# Shaping a minibinder for a Bradyrhizobium gamma-glutamylcyclotransferase family protein

The binder covers a surface of helices and neighbouring loops, where charged side chains lie among hydrophobic ones. This surface belongs to the target, a gamma-glutamylcyclotransferase family protein from Bradyrhizobium. Nothing here has been assayed; all structures and effects on binding are a model's predictions.

Target sequence: MPHVFVFGTLKRGRPLHKCGLDGALLLGEYRTVERFPLVIAGPWFAPMMFNEPSCGHWITGEVYRIDAYRLQKLDRLESLGKPGNFRVAIDVVPVSLGQTVRAFAYMKSRDLAEAAYHSDLLERYEDDRFVAPWRR

Starting 66-residue minibinder: NYSNGLYYVIVRDKETGEEFVLSGEDGETLFRKFLDFEVEYPPDPLEYPYSYKIYDPDDNLLEELD

Computed backbone of the complex, before any changes:
Amino acid sequence: MPHVFVFGTLKRGRPLHKCGLDGALLLGEYRTVERFPLVIAGPWFAPMMFNEPSCGHWITGEVYRIDAYRLQKLDRLESLGKPGNFRVAIDVVPVSLGQTVRAFAYMKSRDLAEAAYHSDLLERYEDDRFVAPWRR
Amino acid sequence: NYSNGLYYVIVRDKETGEEFVLSGEDGETLFRKFLDFEVEYPPDPLEYPYSYKIYDPDDNLLEELD
């Protein structure tokens, strides 16, 4: 049963949570073991994490336990296979006490930011400007 | 007429010519149905086979991909 670490629009209360993770088992709040750059970028104010470990911050998010069907659904939702969109396995640790978990995270290349950066490097996604796909 | 008071998308497989119509009570519901369609019938990432047009309940075009 794979785990997914979500740090952006898939988190509880965020625009894509219902589409992607409704009914999935939430394990709790986690933080990345490695630092990563997280920004708000692009024309739709998307949270983007770049696969540049040791840059940026330890990122706070949520881990869900999912099945293969839901992983395939998340892959479609996160545009896996299109240029600049990646599913990366990373180590994450509970913000409370607990064991390190290997989880999938959805990262983007800097090309997708299109030089449109709307924030500094972030530790946690709290922006509310994201434009959902059905609103564009 | 496909509207029936609903948001809808007309999807065409460009290789076979087959058309599919999906509908939903709002844009988010329709988006989720289109997502499920693509999970069931995954597109080739190098040769996306679908064209589509998305409409609101008044038949206004909201989005298209040729």
């Amino acid at each position: 049963m794979p785990h997914v670490f979500v740090f952006g629009t898939l988190k509880r209360g965020r625009p894509l949570h219902k589409c992607g993770l409704d009914g999935a088992l939430l394990l709790g709040e986690y933080r990345t073991v490695e630092r990563f750059p997280l920004v708000i970028a692009g024309p739709w104010f998307a949270p983007m994490m770049f696969n540049e470990p040791s840059c940026g911050h330890w990122i706070t998010g949520e881990v869900y336990r999912i099945d293969a069907y839901r992983l395939q659904k998340l892959d479609r939702l996160e545009s896996l296979g299109k240029p600049g969109n990646f599913r990366v396995a990373i180590d994450v640790v509970p913000v409370s006490l607990g064991q390190t978990v290997r989880a999938f995270a959805y990262m983007k290349s800097r090309d997708l930011a299109e030089a449109a950066y709307h924030s500094d490097l972030l530790e946690r996604y709290e922006d509310d400007r994201f434009v959902a796909p059905w609103r564009r | 007429n496909y509207s029936n008071g609903l948001y809808y998308v007309i999807v065409r497989d460009k290789e076979t010519g087959e058309e599919f119509v999906l509908s939903g009570e709002d844009g988010e519901t329709l988006f989720r149905k289109f997502l499920d369609f693509e999970v069931e019938y995954p597109p080739d990432p190098l040769e996306y086979p679908y064209s589509y047009k998305i409409y609101d309940p008044d038949d206004n075009l909201l989005e298209e991909l040729d």

Each mutant is made from, and compared with, the current lead, meaning the best design so far.

## The first helix and the loop beyond it

Binder Arg32, in the first helix, rests against target Cys19, close to the like charge of Lys18. Would R32D be a stronger or a weaker candidate for binding?

Result: Much stronger, the model predicts, and it becomes the current lead. Asp32 keeps the Cys19 contact and forms a salt bridge with target Lys73, while binder Asp36 gains a hydrogen bond to target Tyr69. Trading repulsion for attraction probably explains the gain.

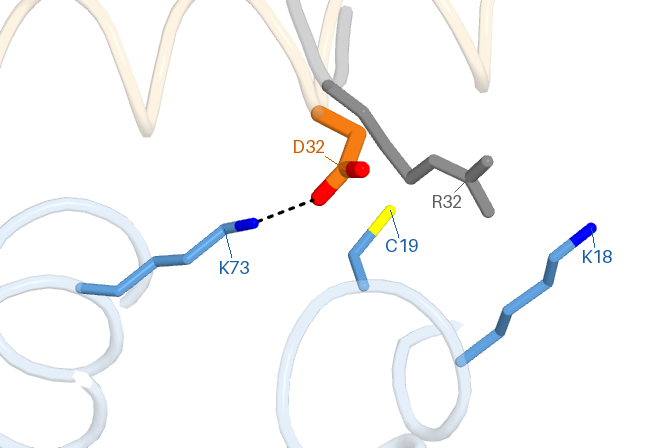
R32D beside target Lys18, Cys19 and Lys73, with the old side chain gray, the new one orange and target residues blue. The close-ups each come from a single predicted structure, whose polar contacts are dashed; the text follows the consensus of the predictions, so the two can differ.

E47K reverses the charge of binder Glu47, a loop residue with no lasting target contact. Which binds more strongly, mutant or current lead?

Result: Neither; they look equivalent in the prediction, and the change is not kept. Lys47 finds no steady partner either, which may be why its charge matters little.

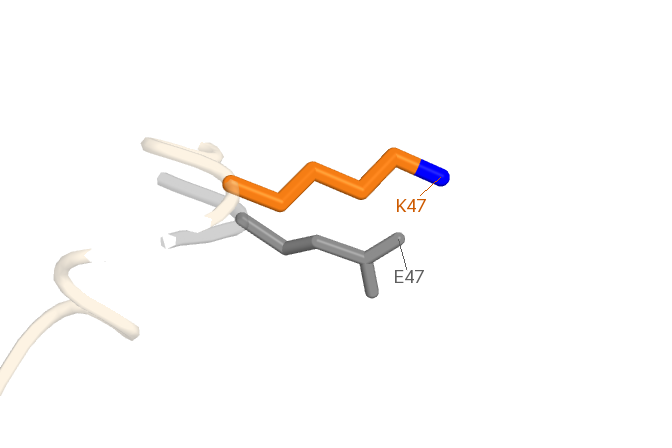
E47K, with no target residue near enough to draw.

Binder Leu35, in the helix, lies against target Lys73, Arg76 and Leu77. Does L35F compromise binding?

Result: Yes, predicted binding suffers badly. Phe35 touches the same residues, but binder Pro45 loses contact with target Gly81. The ring is probably a poor fit for this space.

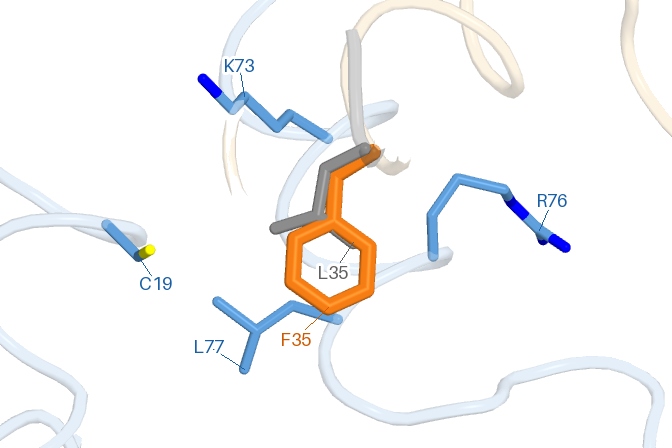
L35F among target Cys19, Lys73, Arg76 and Leu77.

L35A trims that same leucine to a methyl group. Would this be a stronger or a weaker candidate?

Result: Much weaker, by prediction. Ala35 still meets target Lys73 and Leu77 but falls short of Arg76, and binder Pro45 again leaves target Gly81. Alanine seems to underfill the site, and leucine stays.

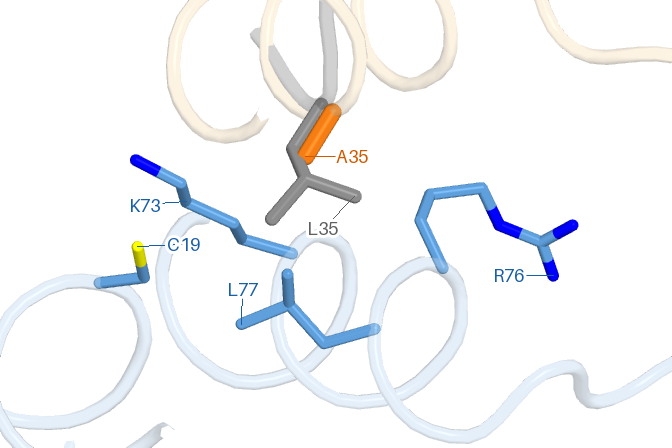
L35A among target Cys19, Lys73, Arg76 and Leu77.

One helical turn on, binder Val39 sits against target Tyr69, Gln72 and Lys73. Which binds more strongly, V39S or the current lead?

Result: The current lead is predicted to. Ser39 retains only the Tyr69 contact, suggesting that valine's branched, nonpolar bulk helps span this patch.

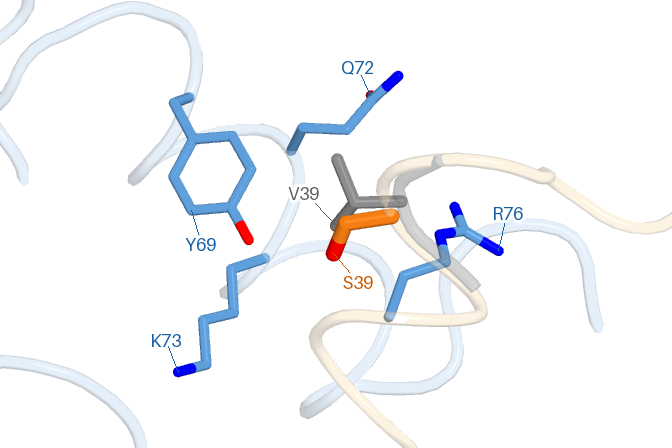
V39S near target Tyr69, Gln72, Lys73 and Arg76.

Binder Gly27, early in the helix, just grazes target Trp134. Does G27L compromise binding?

Result: Yes, severely in the model. Leu27 still only brushes Trp134, the binder shifts on the target, and binder Pro45 parts from target Gly81. There may be no room here for a large side chain.

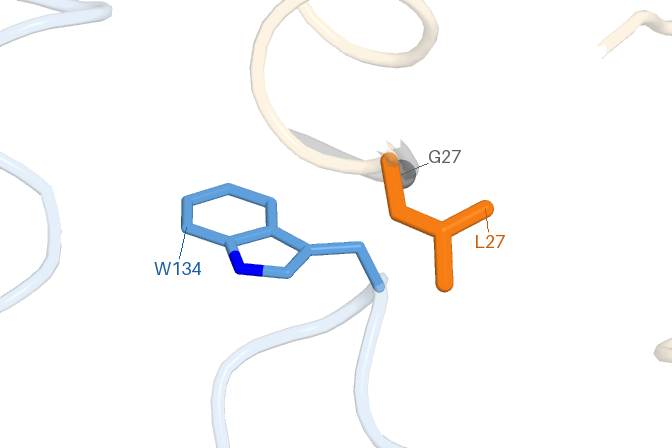
G27L next to target Trp134.

## The loops and the helix beside target Arg76

Binder Pro42, in the loop after the helix, has no stable hold on the target. Would P42Y be a stronger or a weaker candidate?

Result: Stronger, as computed, and it becomes the current lead. The backbones of binder Tyr42 and Asp44 now hydrogen-bond to target Arg76, and that of binder Pro43 to target Gln72. Binder Pro45 moves its packing from target Gly81 to Asp75. Since the new bonds use the backbone, removing proline's constraint may matter more than adding tyrosine's ring.

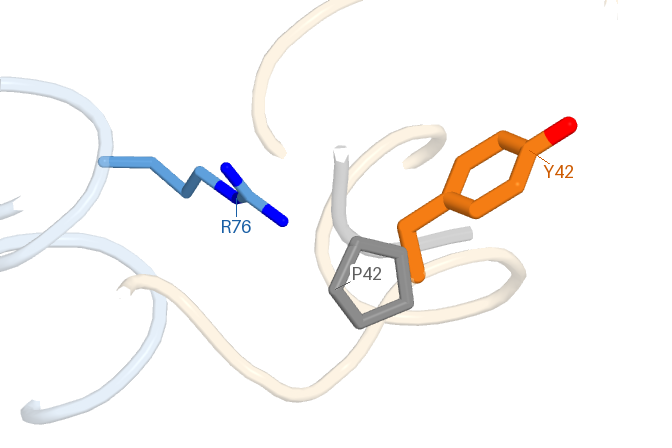
P42Y beside target Arg76.

D58N neutralizes binder Asp58, a loop residue without a regular target partner. Which binds more strongly, mutant or current lead?

Result: Neither; the model rates them alike, so the current lead stands. Asn58 also stays out of steady contact.

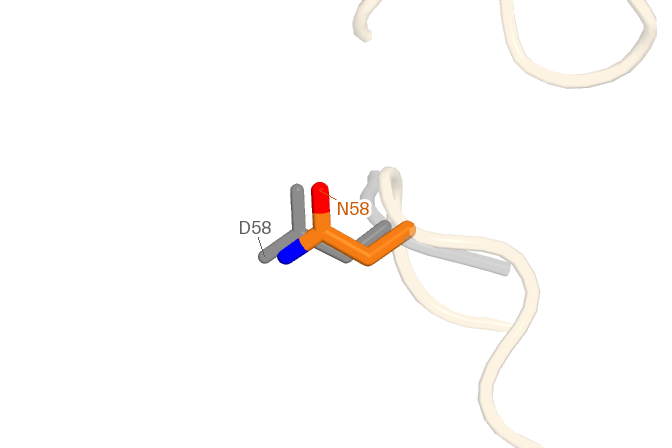
D58N, with no target residue within drawing range.

Binder Pro45 leans on target Asp75 and shares a backbone-to-backbone hydrogen bond with target Gly81. Does P45Y compromise binding?

Result: Yes, the predicted loss is large. Tyr45 lies against target Arg76, which loses its bonds to the backbones of binder Asp44 and Glu47 and its packing with binder Tyr50. Binder Tyr48 gains a bond to the backbone of target Leu80, but the bulky new ring probably disturbs the fit around Arg76.

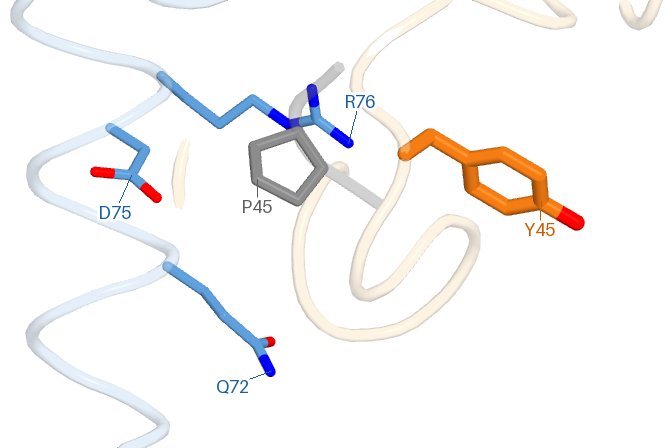
P45Y near target Gln72, Asp75 and Arg76.

L35Q places a polar amide where binder Leu35 meets target Lys73, Arg76 and Leu77. Would this be a stronger or a weaker candidate?

Result: Weaker, the prediction says. Gln35 touches only Leu77, and binder Pro45 loses its bond to target Gly81. New contacts from binder Asp36 and Tyr48 do not compensate. Together with phenylalanine and alanine, this suggests that both leucine's shape and its nonpolar character count.

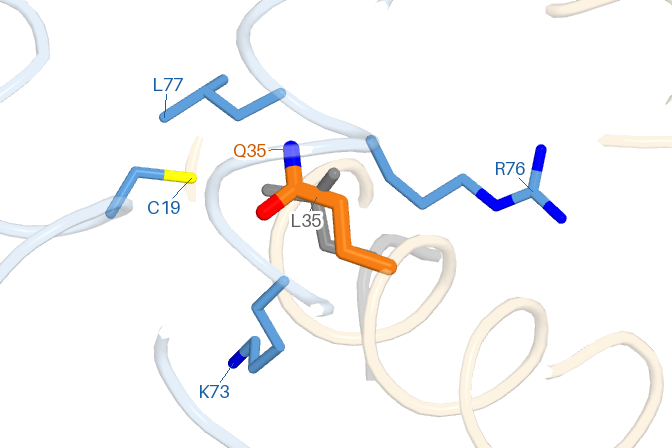
L35Q among target Cys19, Lys73, Arg76 and Leu77.

P45N replaces the binder proline that contacts target Asp75 and Gly81. Which binds more strongly, mutant or current lead?

Result: Neither; predicted binding is about equal, and proline stays. The Asn45 backbone bonds to target Arg76, and binder Asp36, Val39 and Tyr48 gain contacts, perhaps offsetting the backbone bonds lost by binder Pro43, Asp44 and Glu47. The loop apparently accommodates asparagine more easily than tyrosine.

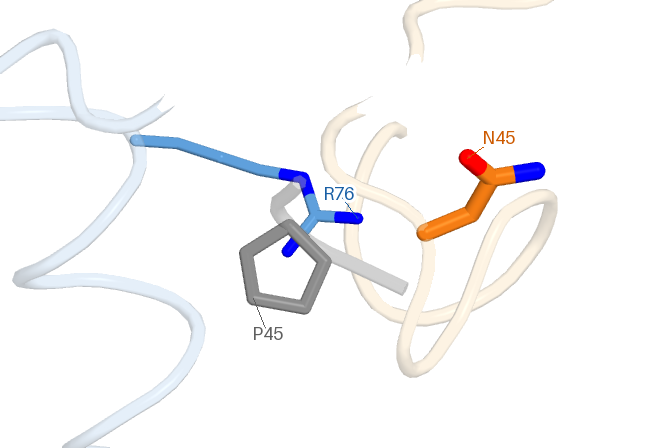
P45N beside target Arg76, with the old binder laid onto the new pose.

The backbone of binder Pro43 hydrogen-bonds to target Gln72. Does P43R compromise binding?

Result: Yes, modelled binding falls sharply. Arg43 has no persistent contact, binder Tyr42 and Asp44 lose their bonds to target Arg76, and binder Pro45 leaves target Asp75. This proline's stiffness may hold the loop in shape.

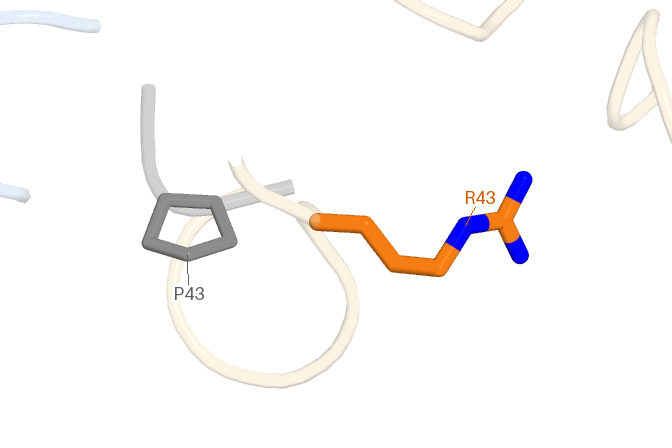
P43R, with the old binder laid onto the new pose and no target residue close enough to draw.

## The strands and the wider interface

Binder Tyr50, on the third strand, both rests against and hydrogen-bonds to target Arg76. Would Y50F, which removes its hydroxyl, be a stronger or a weaker candidate?

Result: Weaker, according to the model. Phe50 loses steady contact, as does binder Asp44 with target Arg76, binder Pro45 with target Asp75, and binder Glu28 with target Cys19, although binder Phe31 gains target Leu77. The hydroxyl probably anchors the ring.

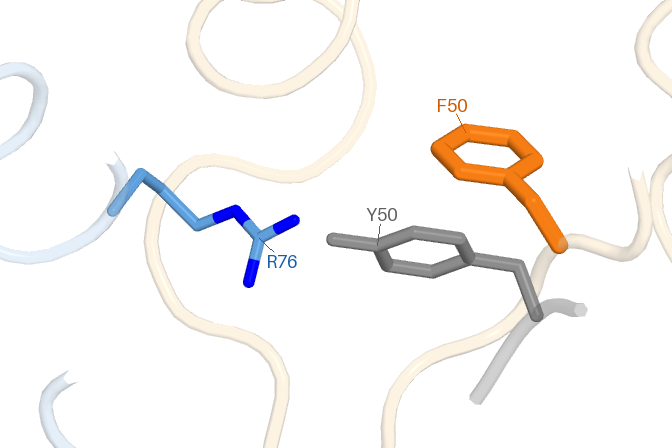
Y50F beside target Arg76.

One mutant combines F34L and Y41K in the helix, I54M in the third strand and D58N in a loop. None of the original binder residues consistently touches the target. Which binds more strongly, mutant or current lead?

Result: The mutant is predicted to be stronger, and all four changes carry forward. Met54 reaches target Trp134, while the other three remain without steady contact. Binder Glu63 trades its salt bridge with target Lys82 for one with Arg136 and meets Pro133. Binder Glu40 bonds to target Tyr69, whereas binder Glu28 and Tyr52 let go of target Cys19 and Lys82, respectively. Methionine's reach plausibly helps, but no single change can be credited.

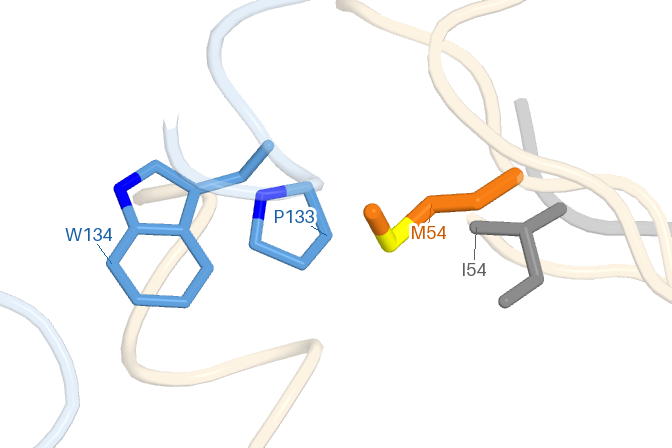
I54M near target Pro133 and Trp134.

In the helix, binder Asp32 touches target Cys19 and pairs with Lys73, and binder Glu38 lies against target Arg76. In the loop, binder Asp44 bonds to target Arg76, and binder Pro45 meets target Asp75. Does combining D32F, E38D, D44N and P45K compromise binding?

Result: Yes, greatly, by prediction. Phe32 contacts target Lys18 and Cys19 but forfeits the salt bridge, Asn44 merely grazes target Gln72, and binder Glu40 and Tyr42 lose their hydrogen bonds. Asp38 and the Lys45 backbone form new polar links to target Arg76. The lost charge at 32 may contribute, though the effects cannot be separated.

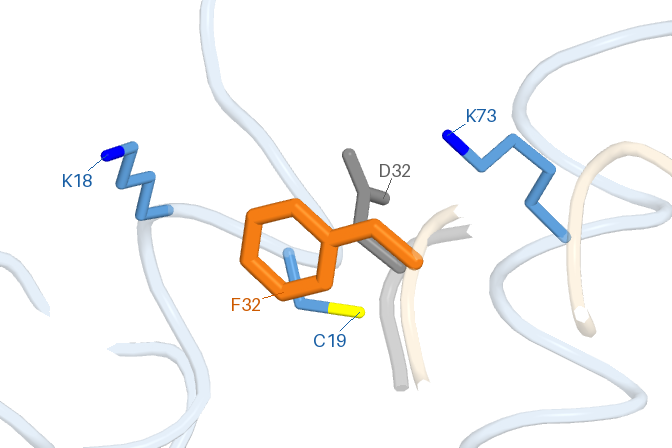
D32F beside target Lys18, Cys19 and Lys73.

Binder Glu63, on the fourth strand, touches target Pro133 and forms a salt bridge with Arg136. Would E63Y be a stronger or a weaker candidate?

Result: Neither; it seems equivalent in the model, and glutamate stays. Tyr63 lies against both residues, so ring packing may substitute for the charge pair.

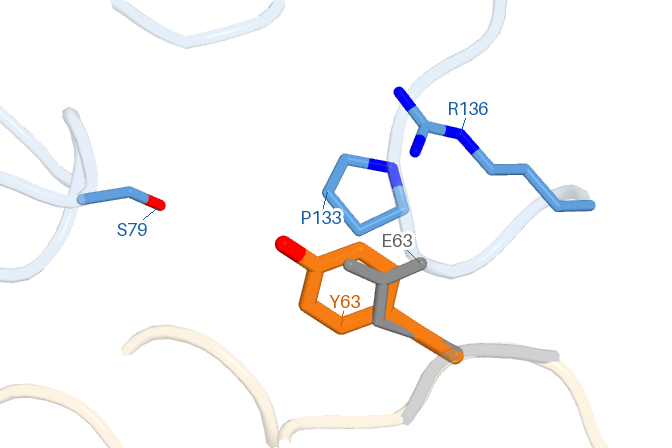
E63Y near target Ser79, Pro133 and Arg136.

Y50N shortens the binder tyrosine that cradles and hydrogen-bonds to target Arg76. Which binds more strongly, mutant or current lead?

Result: The current lead, as computed. Asn50 gives up Arg76 for a backbone bond to target Lys82, which now also lies near the like charge of binder Lys14. Binder Glu28, Asp32 and Glu40 lose contacts too. With Y50F, this suggests that ring and hydroxyl work together.

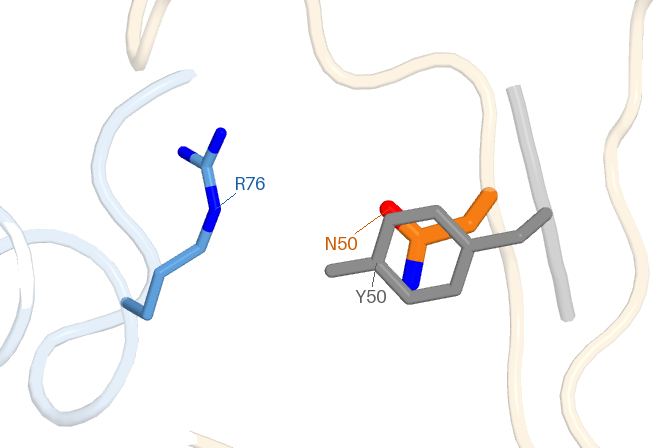
Y50N beside target Arg76.

## What this target wants from a binder

The best design overall carries R32D, F34L, Y41K, P42Y, I54M and D58N. It is predicted to bind far better than the start, with a confidently modelled interface.

Final sequence: NYSNGLYYVIVRDKETGEEFVLSGEDGETLFDKLLDFEVEKYPDPLEYPYSYKMYDPNDNLLEELD

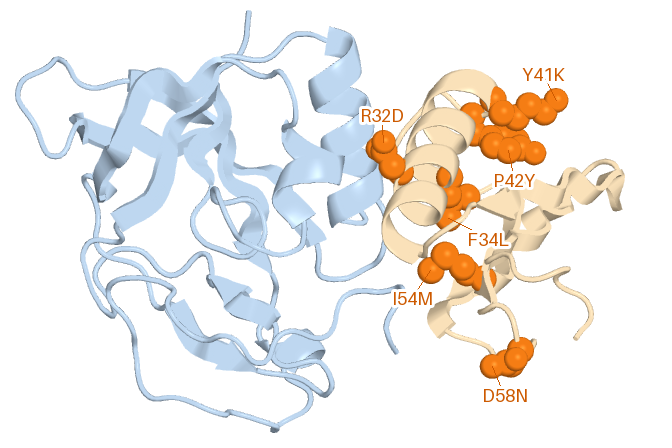
The final complex, with the target pale blue, the binder pale orange and side chains that differ from the start as orange spheres.

On the binder's helix, the predictions favor acidic residues at 32 and 36 facing target Lys73, leucine at 35 against target Lys73, Arg76 and Leu77, and valine at 39. They favor surrounding target Arg76 with loop backbone and binder Tyr50, with proline at binder position 43 and tyrosine over proline at 42. In the best design, binder Phe31, Met54 and Leu62 give target Trp134 nonpolar cover, while binder position 63 accepts glutamate or tyrosine.

The predictions argue against giving the binder a positive charge at 32, leucine's bulk at 27 or an aromatic ring at 45. They also disfavor a larger, smaller or polar residue at 35, serine at 39, arginine at 43, and removing either the hydroxyl or the ring at 50.